Mutating an antibody Fv against ThiS

The target is the sulfur carrier protein ThiS from Hyphomicrobiales: MALTVNGERRSLHARTPRELLAELELEGEFFAIAVNRRVITKARWNEAVLRDGDSVEIVTPRQGG

The starting Fv, numbered sequentially along each chain, is: VH: QVQLVQSGAEVKKPGASVKVSCKASGYKFSKKFIHWVRQAPGQRLEWMGDIAILLNQPGYNQKFKGRVTITRDTSASTAYMELSSLRSEDTAVYYCARGFSGGFDSWGQGTLVTVSS VL: DIVMTQSPLSLPVTPGEPASISCRSRQSVDPDDDDTYFAWYLQKPGQSPQLLIYKISNRASGVPDRFSGSGSGTDFTLKISRVEAEDVGVYYCFQSTPDLTTFGGGTKLEIK

The two are predicted to dock like this:
Amino acid sequence: MALTVNGERRSLHARTPRELLAELELEGEFFAIAVNRRVITKARWNEAVLRDGDSVEIVTPRQGG
Amino acid sequence: QVQLVQSGAEVKKPGASVKVSCKASGYKFSKKFIHWVRQAPGQRLEWMGDIAILLNQPGYNQKFKGRVTITRDTSASTAYMELSSLRSEDTAVYYCARGFSGGFDSWGQGTLVTVSS
Amino acid sequence: DIVMTQSPLSLPVTPGEPASISCRSRQSVDPDDDDTYFAWYLQKPGQSPQLLIYKISNRASGVPDRFSGSGSGTDFTLKISRVEAEDVGVYYCFQSTPDLTTFGGGTKLEIK
């Protein structure tokens, strides 16, 4: 599956936001995730479906201070 | 054997800038965040900010907004923290630390930055 | 603004005796919440901080089982069942949430 993550194209196997964090080995940090400019709440990270060509933005909320 | 090795001590005048480096080894550098924490003499530890190495995405404590820039060079397995417009109260030991489960499991040796006129 | 309060500030202990350090957060922390991280660090004299306890009660790698962490809500405790000379240093509690990353003021443990 080809995803764009924070502007970089990646070949990944993840099908959900939770799997994406695990595949990127980003577990244990705080994140906010948007897929195609829509924020995916943490409650939906195990259920929301990532599709080939999706644009994903991963940000750390601590940036706001 | 995770190691974070920081650049050496610095002496600066007020108004100058300092850039501290943190070279990581013993793990895949892109997999973890690097955080920056400082400790002024006799003071508590204070979180300054971090960077998601894989994502090239820094985050900052609002207290330091506009004065701190956190970057990385993945080919050198090195993170950097630059603090500008230095004041005497910025005299502190600056640590880098590797993110782990919301906290920090490995710490650099610290870099003393002394700001004096 | 004070977010975390540690007590006591100074803790003289006879070797072999237990020690207990308290940390109170201004805001309640749910131990079942994936976004709530509470930890304890030890900074030995002249050294960098080291992780002792993460996620309230988990010992970090290499930390002796005489160290234990507990707590919920706003109140957290680090216990040392039998203090040894190597335990001297300053203990910091630490809280991290999406909106807040902060350390407590520290508790200096000394051998008396």
């Amino acid at each position: 599956m080809a995803l764009t993550v924070n502007g970089e194209r990646r070949s990944l196997h993840a099908r959900t936001p939770r799997e994406l964090l695990a595949e990127l080995e980003l577990e244990g940090e705080f994140f906010a995730i948007a897929v195609n400019r829509r924020v995916i709440t943490k409650a939906r990270w195990n259920e929301a479906v990532l599709r080939d060509g999706d644009s994903v933005e991963i940000v750390t909320p601590r940036q706001g201070g | 054997q995770v190691q974070l090795v920081q650049s050496g001590a610095e002496v600066k005048k007020p108004g100058a800038s300092v850039k501290v480096s943190c070279k990581a080894s013993g793990y895949k550098f892109s997999k973890k965040f690097i955080h920056w924490v400082r400790q002024a003499p006799g003071q508590r530890l204070e979180w300054m900010g971090d960077i998601a190495i894989l994502l090239n995405q820094p985050g900052y404590n609002q207290k330091f907004k506009g004065r701190v820039t956190i970057t990385r060079d993945t080919s050198a397995s090195t993170a950097y923290m630059e603090l500008s417009s230095l004041r005497s109260e910025d005299t502190a030991v600056y640590y880098c630390a590797r993110g782990f489960s919301g906290g920090f499991d490995s710490w650099g040796q610290g870099t003393l930055v002394t700001v004096s006129s | 603004d004070i977010v975390m309060t540690q007590s006591p500030l100074s803790l003289p202990v006879t070797p072999g005796e237990p020690a207990s350090i308290s940390c109170r957060s201004r805001q309640s922390v749910d131990p079942d919440d994936d976004d709530t991280y509470f930890a304890w660090y030890l900074q030995k004299p002249g050294q960098s901080p080291q992780l002792l306890i993460y996620k309230i009660s988990n010992r970090a790698s290499g930390v002796p089982d005489r160290f234990s962490g507990s707590g919920s809500g706003t109140d957290f405790t680090l216990k040392i069942s039998r203090v040894e000379a190597e335990d001297v240093g300053v203990y910091y509690c630490f809280q991290s949430t999406p909106d807040l990353t902060t350390f407590g003021g520290g508790t200096k443990l000394e051998i008396k």

All structures and outcomes here are computed predictions that no measurement has verified.

Problem 1. With the starting design as the reference, is heavy K28→T/light S96→Q beneficial, detrimental or neutral?

Solution. Neutral, as predicted, so the reference stays. Heavy position 28 has no steady contact either way. Light Q96 still rests against target F30 but loses serine's hydrogen bond to target R62. New hydrogen bonds from heavy Q57 to the target backbone may compensate.

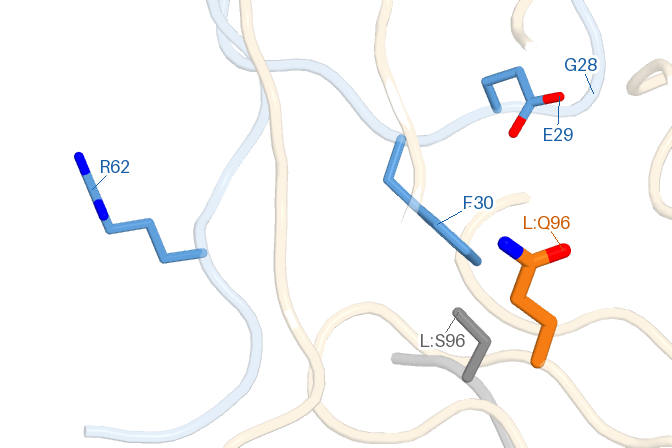
Light S96→Q is shown with the old side chain gray, the new one orange, and target residues including F30 and R62 blue. The close-ups each come from a single predicted structure, whose polar contacts are dashed; the text counts only contacts that most of the models share.

Problem 2. Should I prioritize heavy F33→L/heavy L55→W?

Solution. Yes; predicted binding rises, and this becomes the reference. Heavy L33 keeps target E29 but gives up target L26, F31 and T60. Heavy W55 adds target N6 and F31 to leucine's partners, target L26 and I58. Its broad ring plausibly covers this largely hydrophobic patch better, though neither mutation is tested alone.

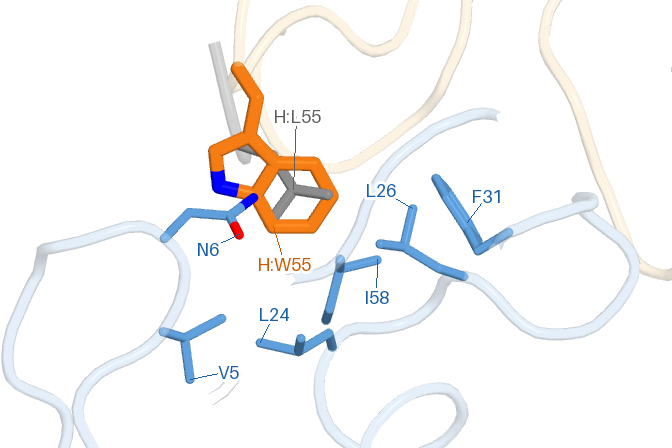
Heavy L55→W is shown with target N6, L26, F31 and I58.

Problem 3. What would you expect from heavy Q57→I/heavy G99→H?

Solution. Expect much weaker binding, with no reliable placement on the target. Isoleucine cannot reproduce glutamine's side-chain hydrogen bonds to the backbone of target I58 and T60. Histidine may also crowd target E29, which heavy G99 only grazes.

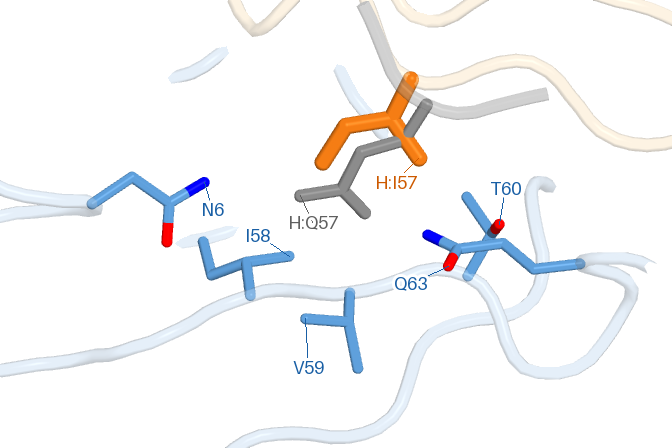
Heavy Q57→I is shown with target I58, V59 and T60.

Problem 4. Could you check whether heavy K31→R/light T97→S binds better than the reference?

Solution. No, it is predicted to be poorer. Arginine keeps lysine's salt bridge to target E25, and light position 97 remains marginal. Light D35 loses a salt bridge to target R18, but contacts at the mutated sites do not explain the decline.

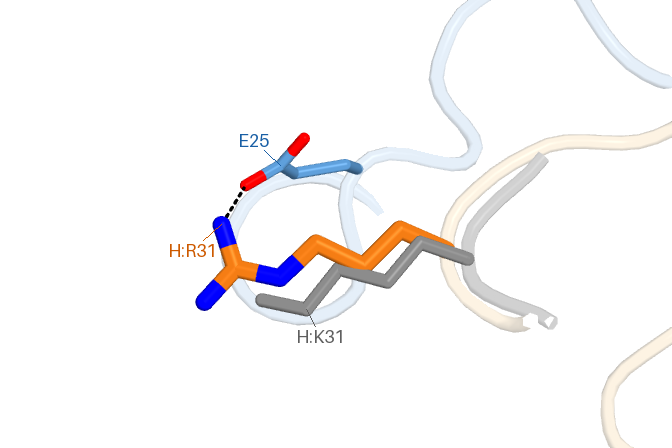
Heavy K31→R is shown with target E25.

Problem 5. Is heavy W55→L/heavy G59→E beneficial, detrimental or neutral?

Solution. Detrimental, in the model. Of tryptophan's partners, leucine retains only target I58. Heavy E59 gains a salt bridge and a hydrogen bond to target R62, which glycine merely brushes. The lost hydrophobic cover may outweigh these polar gains.

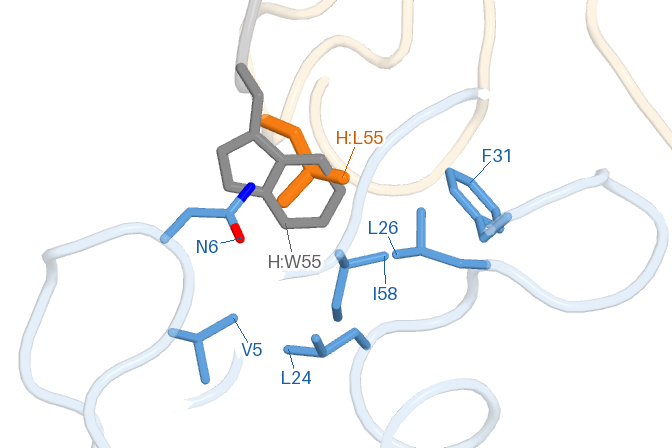
Heavy W55→L is shown with target N6, L26, F31 and I58.

Problem 6. Does heavy L33→F/heavy P58→T deserve priority?

Solution. Not particularly; predicted binding is about unchanged, and the reference stays. Phenylalanine recovers target L26, F31 and T60, and the backbone of heavy T58 hydrogen-bonds to target T60, which proline hardly reaches. With heavy W55 present, extra packing here seems to add little.

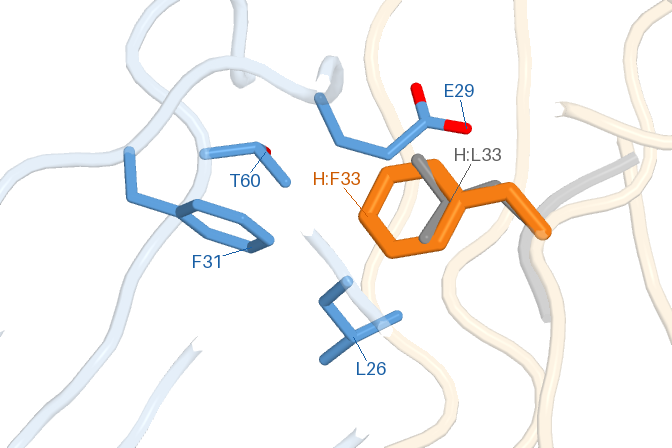
Heavy L33→F is shown with target L26, E29, F31 and T60.

Problem 7. What should happen with heavy G59→H/light K55→N?

Solution. Expect far weaker binding; the model finds no convincing complex. Asparagine removes the charge behind light K55's salt bridge to target E27. Histidine may also fit poorly where glycine lies beside the target's tail, R62 to G64.

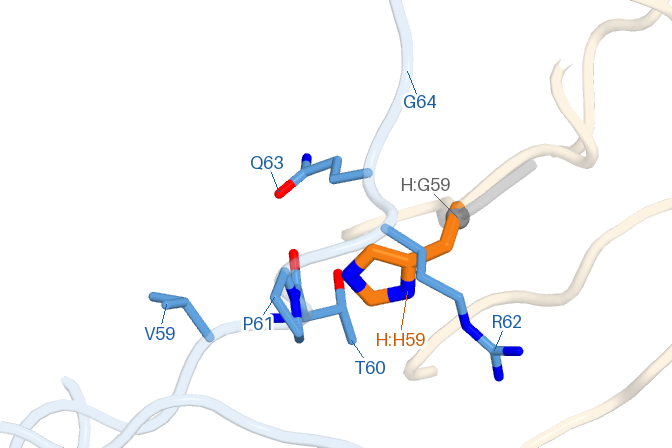
Heavy G59→H is overlaid on the reference pose beside target R62, Q63 and G64.

Problem 8. Is the heavy H35→Y/light Y37→W version a better binder than the reference?

Solution. No, it is predicted to be far poorer, and its placement is uncertain. In the reference, heavy H35 hydrogen-bonds to target E29 and light Y37 lies against target G28 and F30. Both replacements are larger, so either may crowd this target loop.

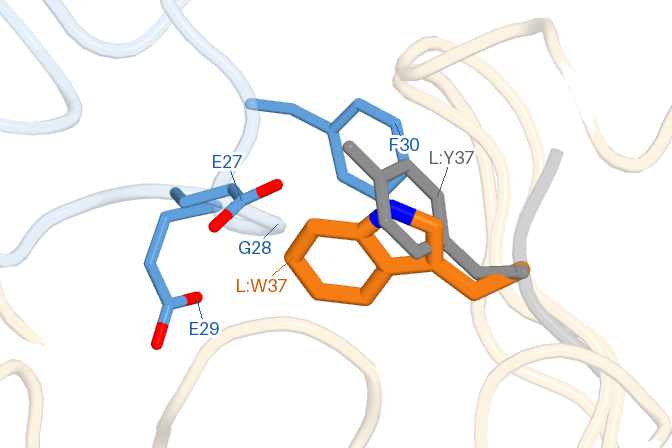
Light Y37→W is overlaid on the reference pose beside target G28, E29 and F30.

Problem 9. Choose a label for heavy D50→E/light Y37→R: beneficial, detrimental or neutral?

Solution. Detrimental, by prediction. Heavy E50 gains a salt bridge to target R62 but, like aspartate, sits near acidic target E29. Light R37 keeps tyrosine's packing partners and pairs with target E29, yet approaches positive target R62. Repulsion and the cost of burying charge may exceed the gains.

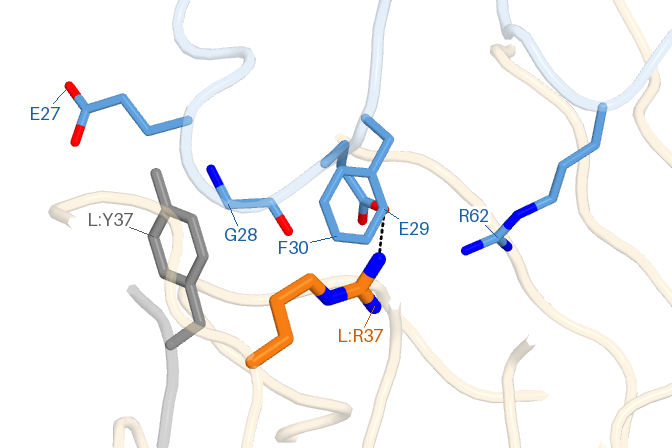
Light Y37→R is shown with target G28, E29, F30 and R62.

Problem 10. Should I prioritize making heavy K31→F/heavy K32→P?

Solution. Yes; predicted binding rises greatly, and this becomes the reference. In CDR-H1, heavy F31 trades the salt bridge to target E25 for packing against target L24 and E25. Heavy P32 settles against target E25, which its predecessor only skims, and heavy L54 regains target R10 and L24. The ring may supply nonpolar cover while proline steadies the loop.

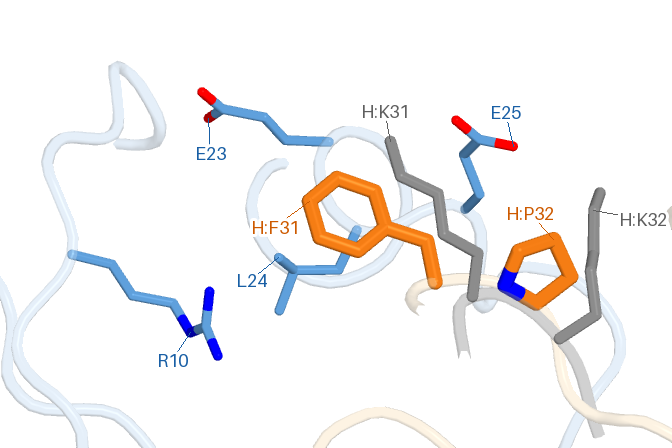
Heavy K31→F/heavy K32→P is shown with target R10, E23, L24 and E25.

Problem 11. What would you expect from light D34→W/light T36→D?

Solution. Expect much weaker binding, without a dependable pose. Light D34 in CDR-L1 forms a salt bridge with target R18 and lies against target K42, a basic pair that probably favors an acid over tryptophan. Light T36 scarcely meets target F30, and an acid there apparently cannot substitute.

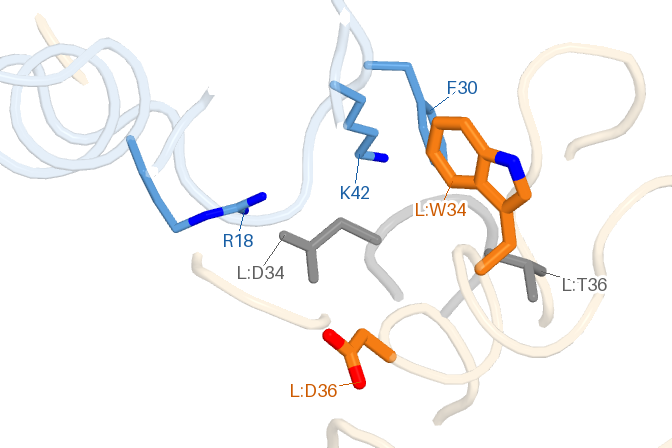
Light D34→W/light T36→D is overlaid on the reference pose beside target R18, F30 and K42.

Problem 12. Could you check whether heavy P32→K/light T36→N improves on the reference?

Solution. No, predicted binding is far poorer. Lysine keeps contact with target E25 and adds a salt bridge, but heavy S101 loses its backbone hydrogen bond to target E27. Light position 36 stays peripheral. Proline may therefore matter for loop shape, although the light mutation could contribute.

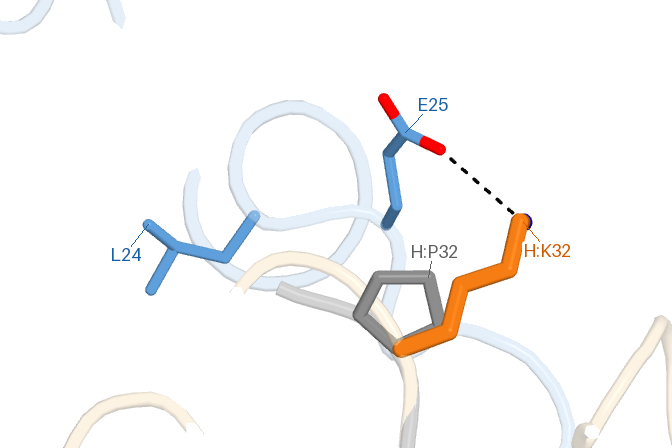
Heavy P32→K is shown with target L24 and E25.

Problem 13. Is heavy F31→Y/light D35→R beneficial, detrimental or neutral?

Solution. Strongly detrimental in the model, which cannot place it confidently. Arginine replaces light D35's salt bridge to target K42 with likely repulsion. Tyrosine adds a hydroxyl to the ring lying against target L24 and E25, but its share of the loss is unknown.

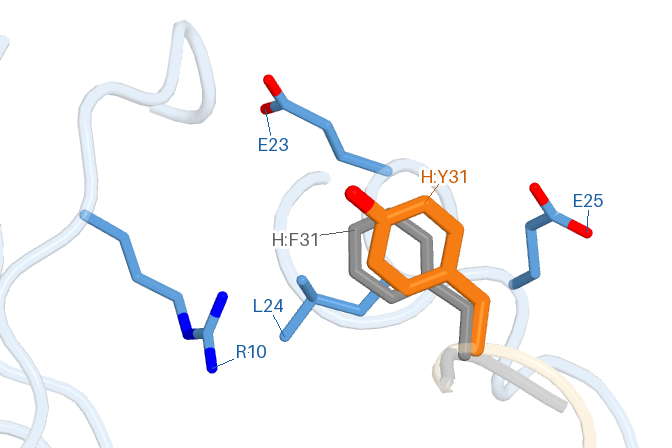
Heavy F31→Y is overlaid on the reference pose beside target L24 and E25.

Problem 14. Should heavy F31→L/heavy P58→G be a priority?

Solution. No; predicted binding falls sharply. Leucine loses phenylalanine's hold on target L24 and E25, and heavy P32 and heavy L54 lose their packing too, suggesting that the ring supports this whole edge. Heavy P58 has no steady contact, but glycine there may loosen CDR-H2.

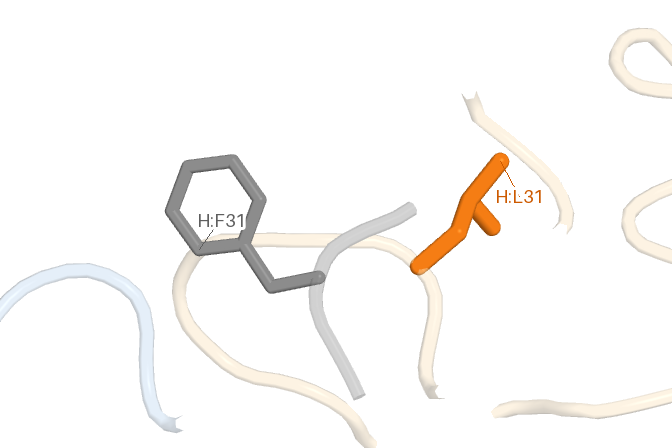
Heavy F31→L is shown with the reference overlaid on the new pose and no target residue close enough to draw.

Problem 15. What should happen with heavy P32→Y/light D34→E?

Solution. Expect much weaker binding, in a different pose. Heavy Y32 meets target E29 and T60 instead of target E25. Light E34 forms a salt bridge with target K42 rather than target R18. Tyrosine's bulk or glutamate's extra length may displace the target.

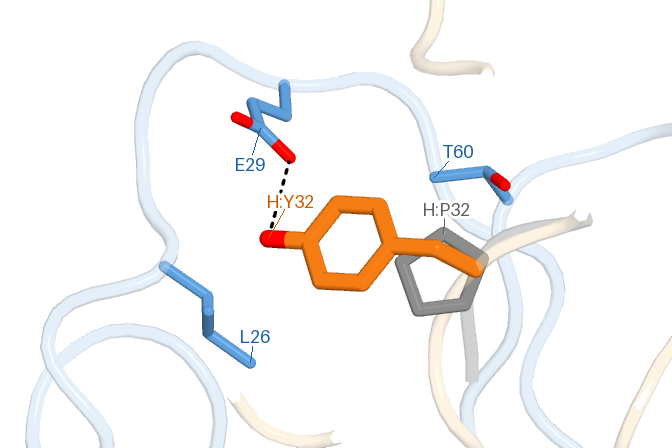
Heavy P32→Y is shown with target L26, E29 and T60, with the reference overlaid on the new pose.

Problem 16. Is heavy L54→Y/heavy S101→H a better binder than the reference?

Solution. No, it is predicted to be far poorer. Heavy Y54 exchanges packing against target R10 and L24 for hydrogen bonds to target E8 and R10. Heavy H101 keeps the backbone bond to target E27 and adds further contact there. Meanwhile, heavy F31 loses target E25 and heavy W55 loses target F31, so the polar gains may come at the expense of more useful packing.

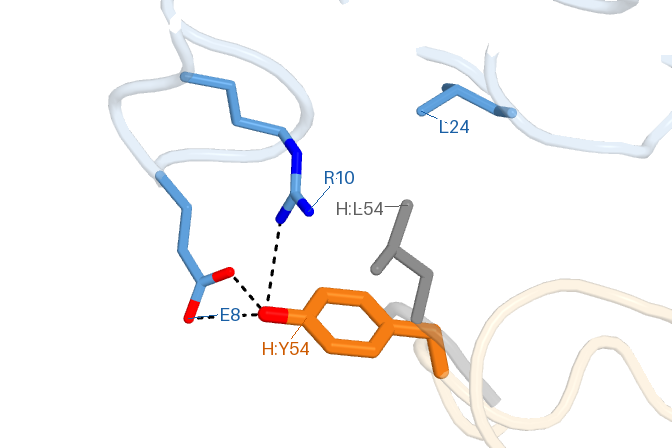
Heavy L54→Y is shown with target E8, R10 and L24.

The best design comes from trial 10, carries heavy K31→F/K32→P/F33→L/L55→W, and is predicted to bind far better than the start: VH: QVQLVQSGAEVKKPGASVKVSCKASGYKFSFPLIHWVRQAPGQRLEWMGDIAILWNQPGYNQKFKGRVTITRDTSASTAYMELSSLRSEDTAVYYCARGFSGGFDSWGQGTLVTVSS VL: DIVMTQSPLSLPVTPGEPASISCRSRQSVDPDDDDTYFAWYLQKPGQSPQLLIYKISNRASGVPDRFSGSGSGTDFTLKISRVEAEDVGVYYCFQSTPDLTTFGGGTKLEIK

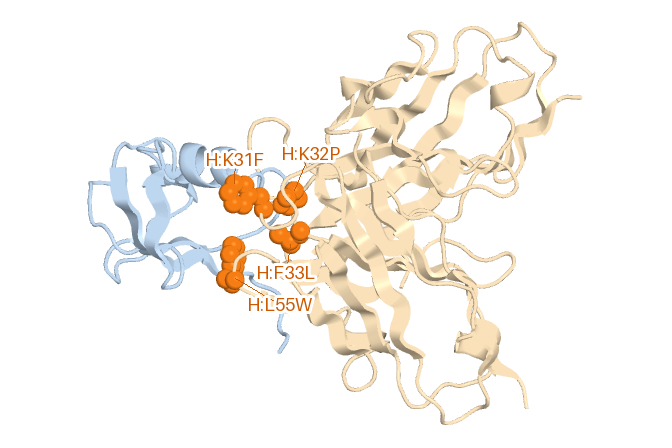
The final complex shows the target in pale blue, the binder in pale orange and the mutated side chains as orange spheres.

The predictions favor nonpolar cover over target L24, L26, F31 and I58, supplied by heavy F31, heavy L54 and heavy W55, with proline at heavy position 32. Heavy position 33 appears to accept leucine or phenylalanine. They also favor keeping hydrogen bonds from heavy H35, heavy Q57 and the heavy S101 backbone, light Y37 against target G28 and F30, and aspartates at light positions 34 and 35 facing target R18 and K42.

Because the mutations come in pairs, these preferences are inferences. The predictions argue against adding bulk around target G28 to F30, removing or reversing those light-chain charges, and giving up snug packing for extra salt bridges or hydrogen bonds.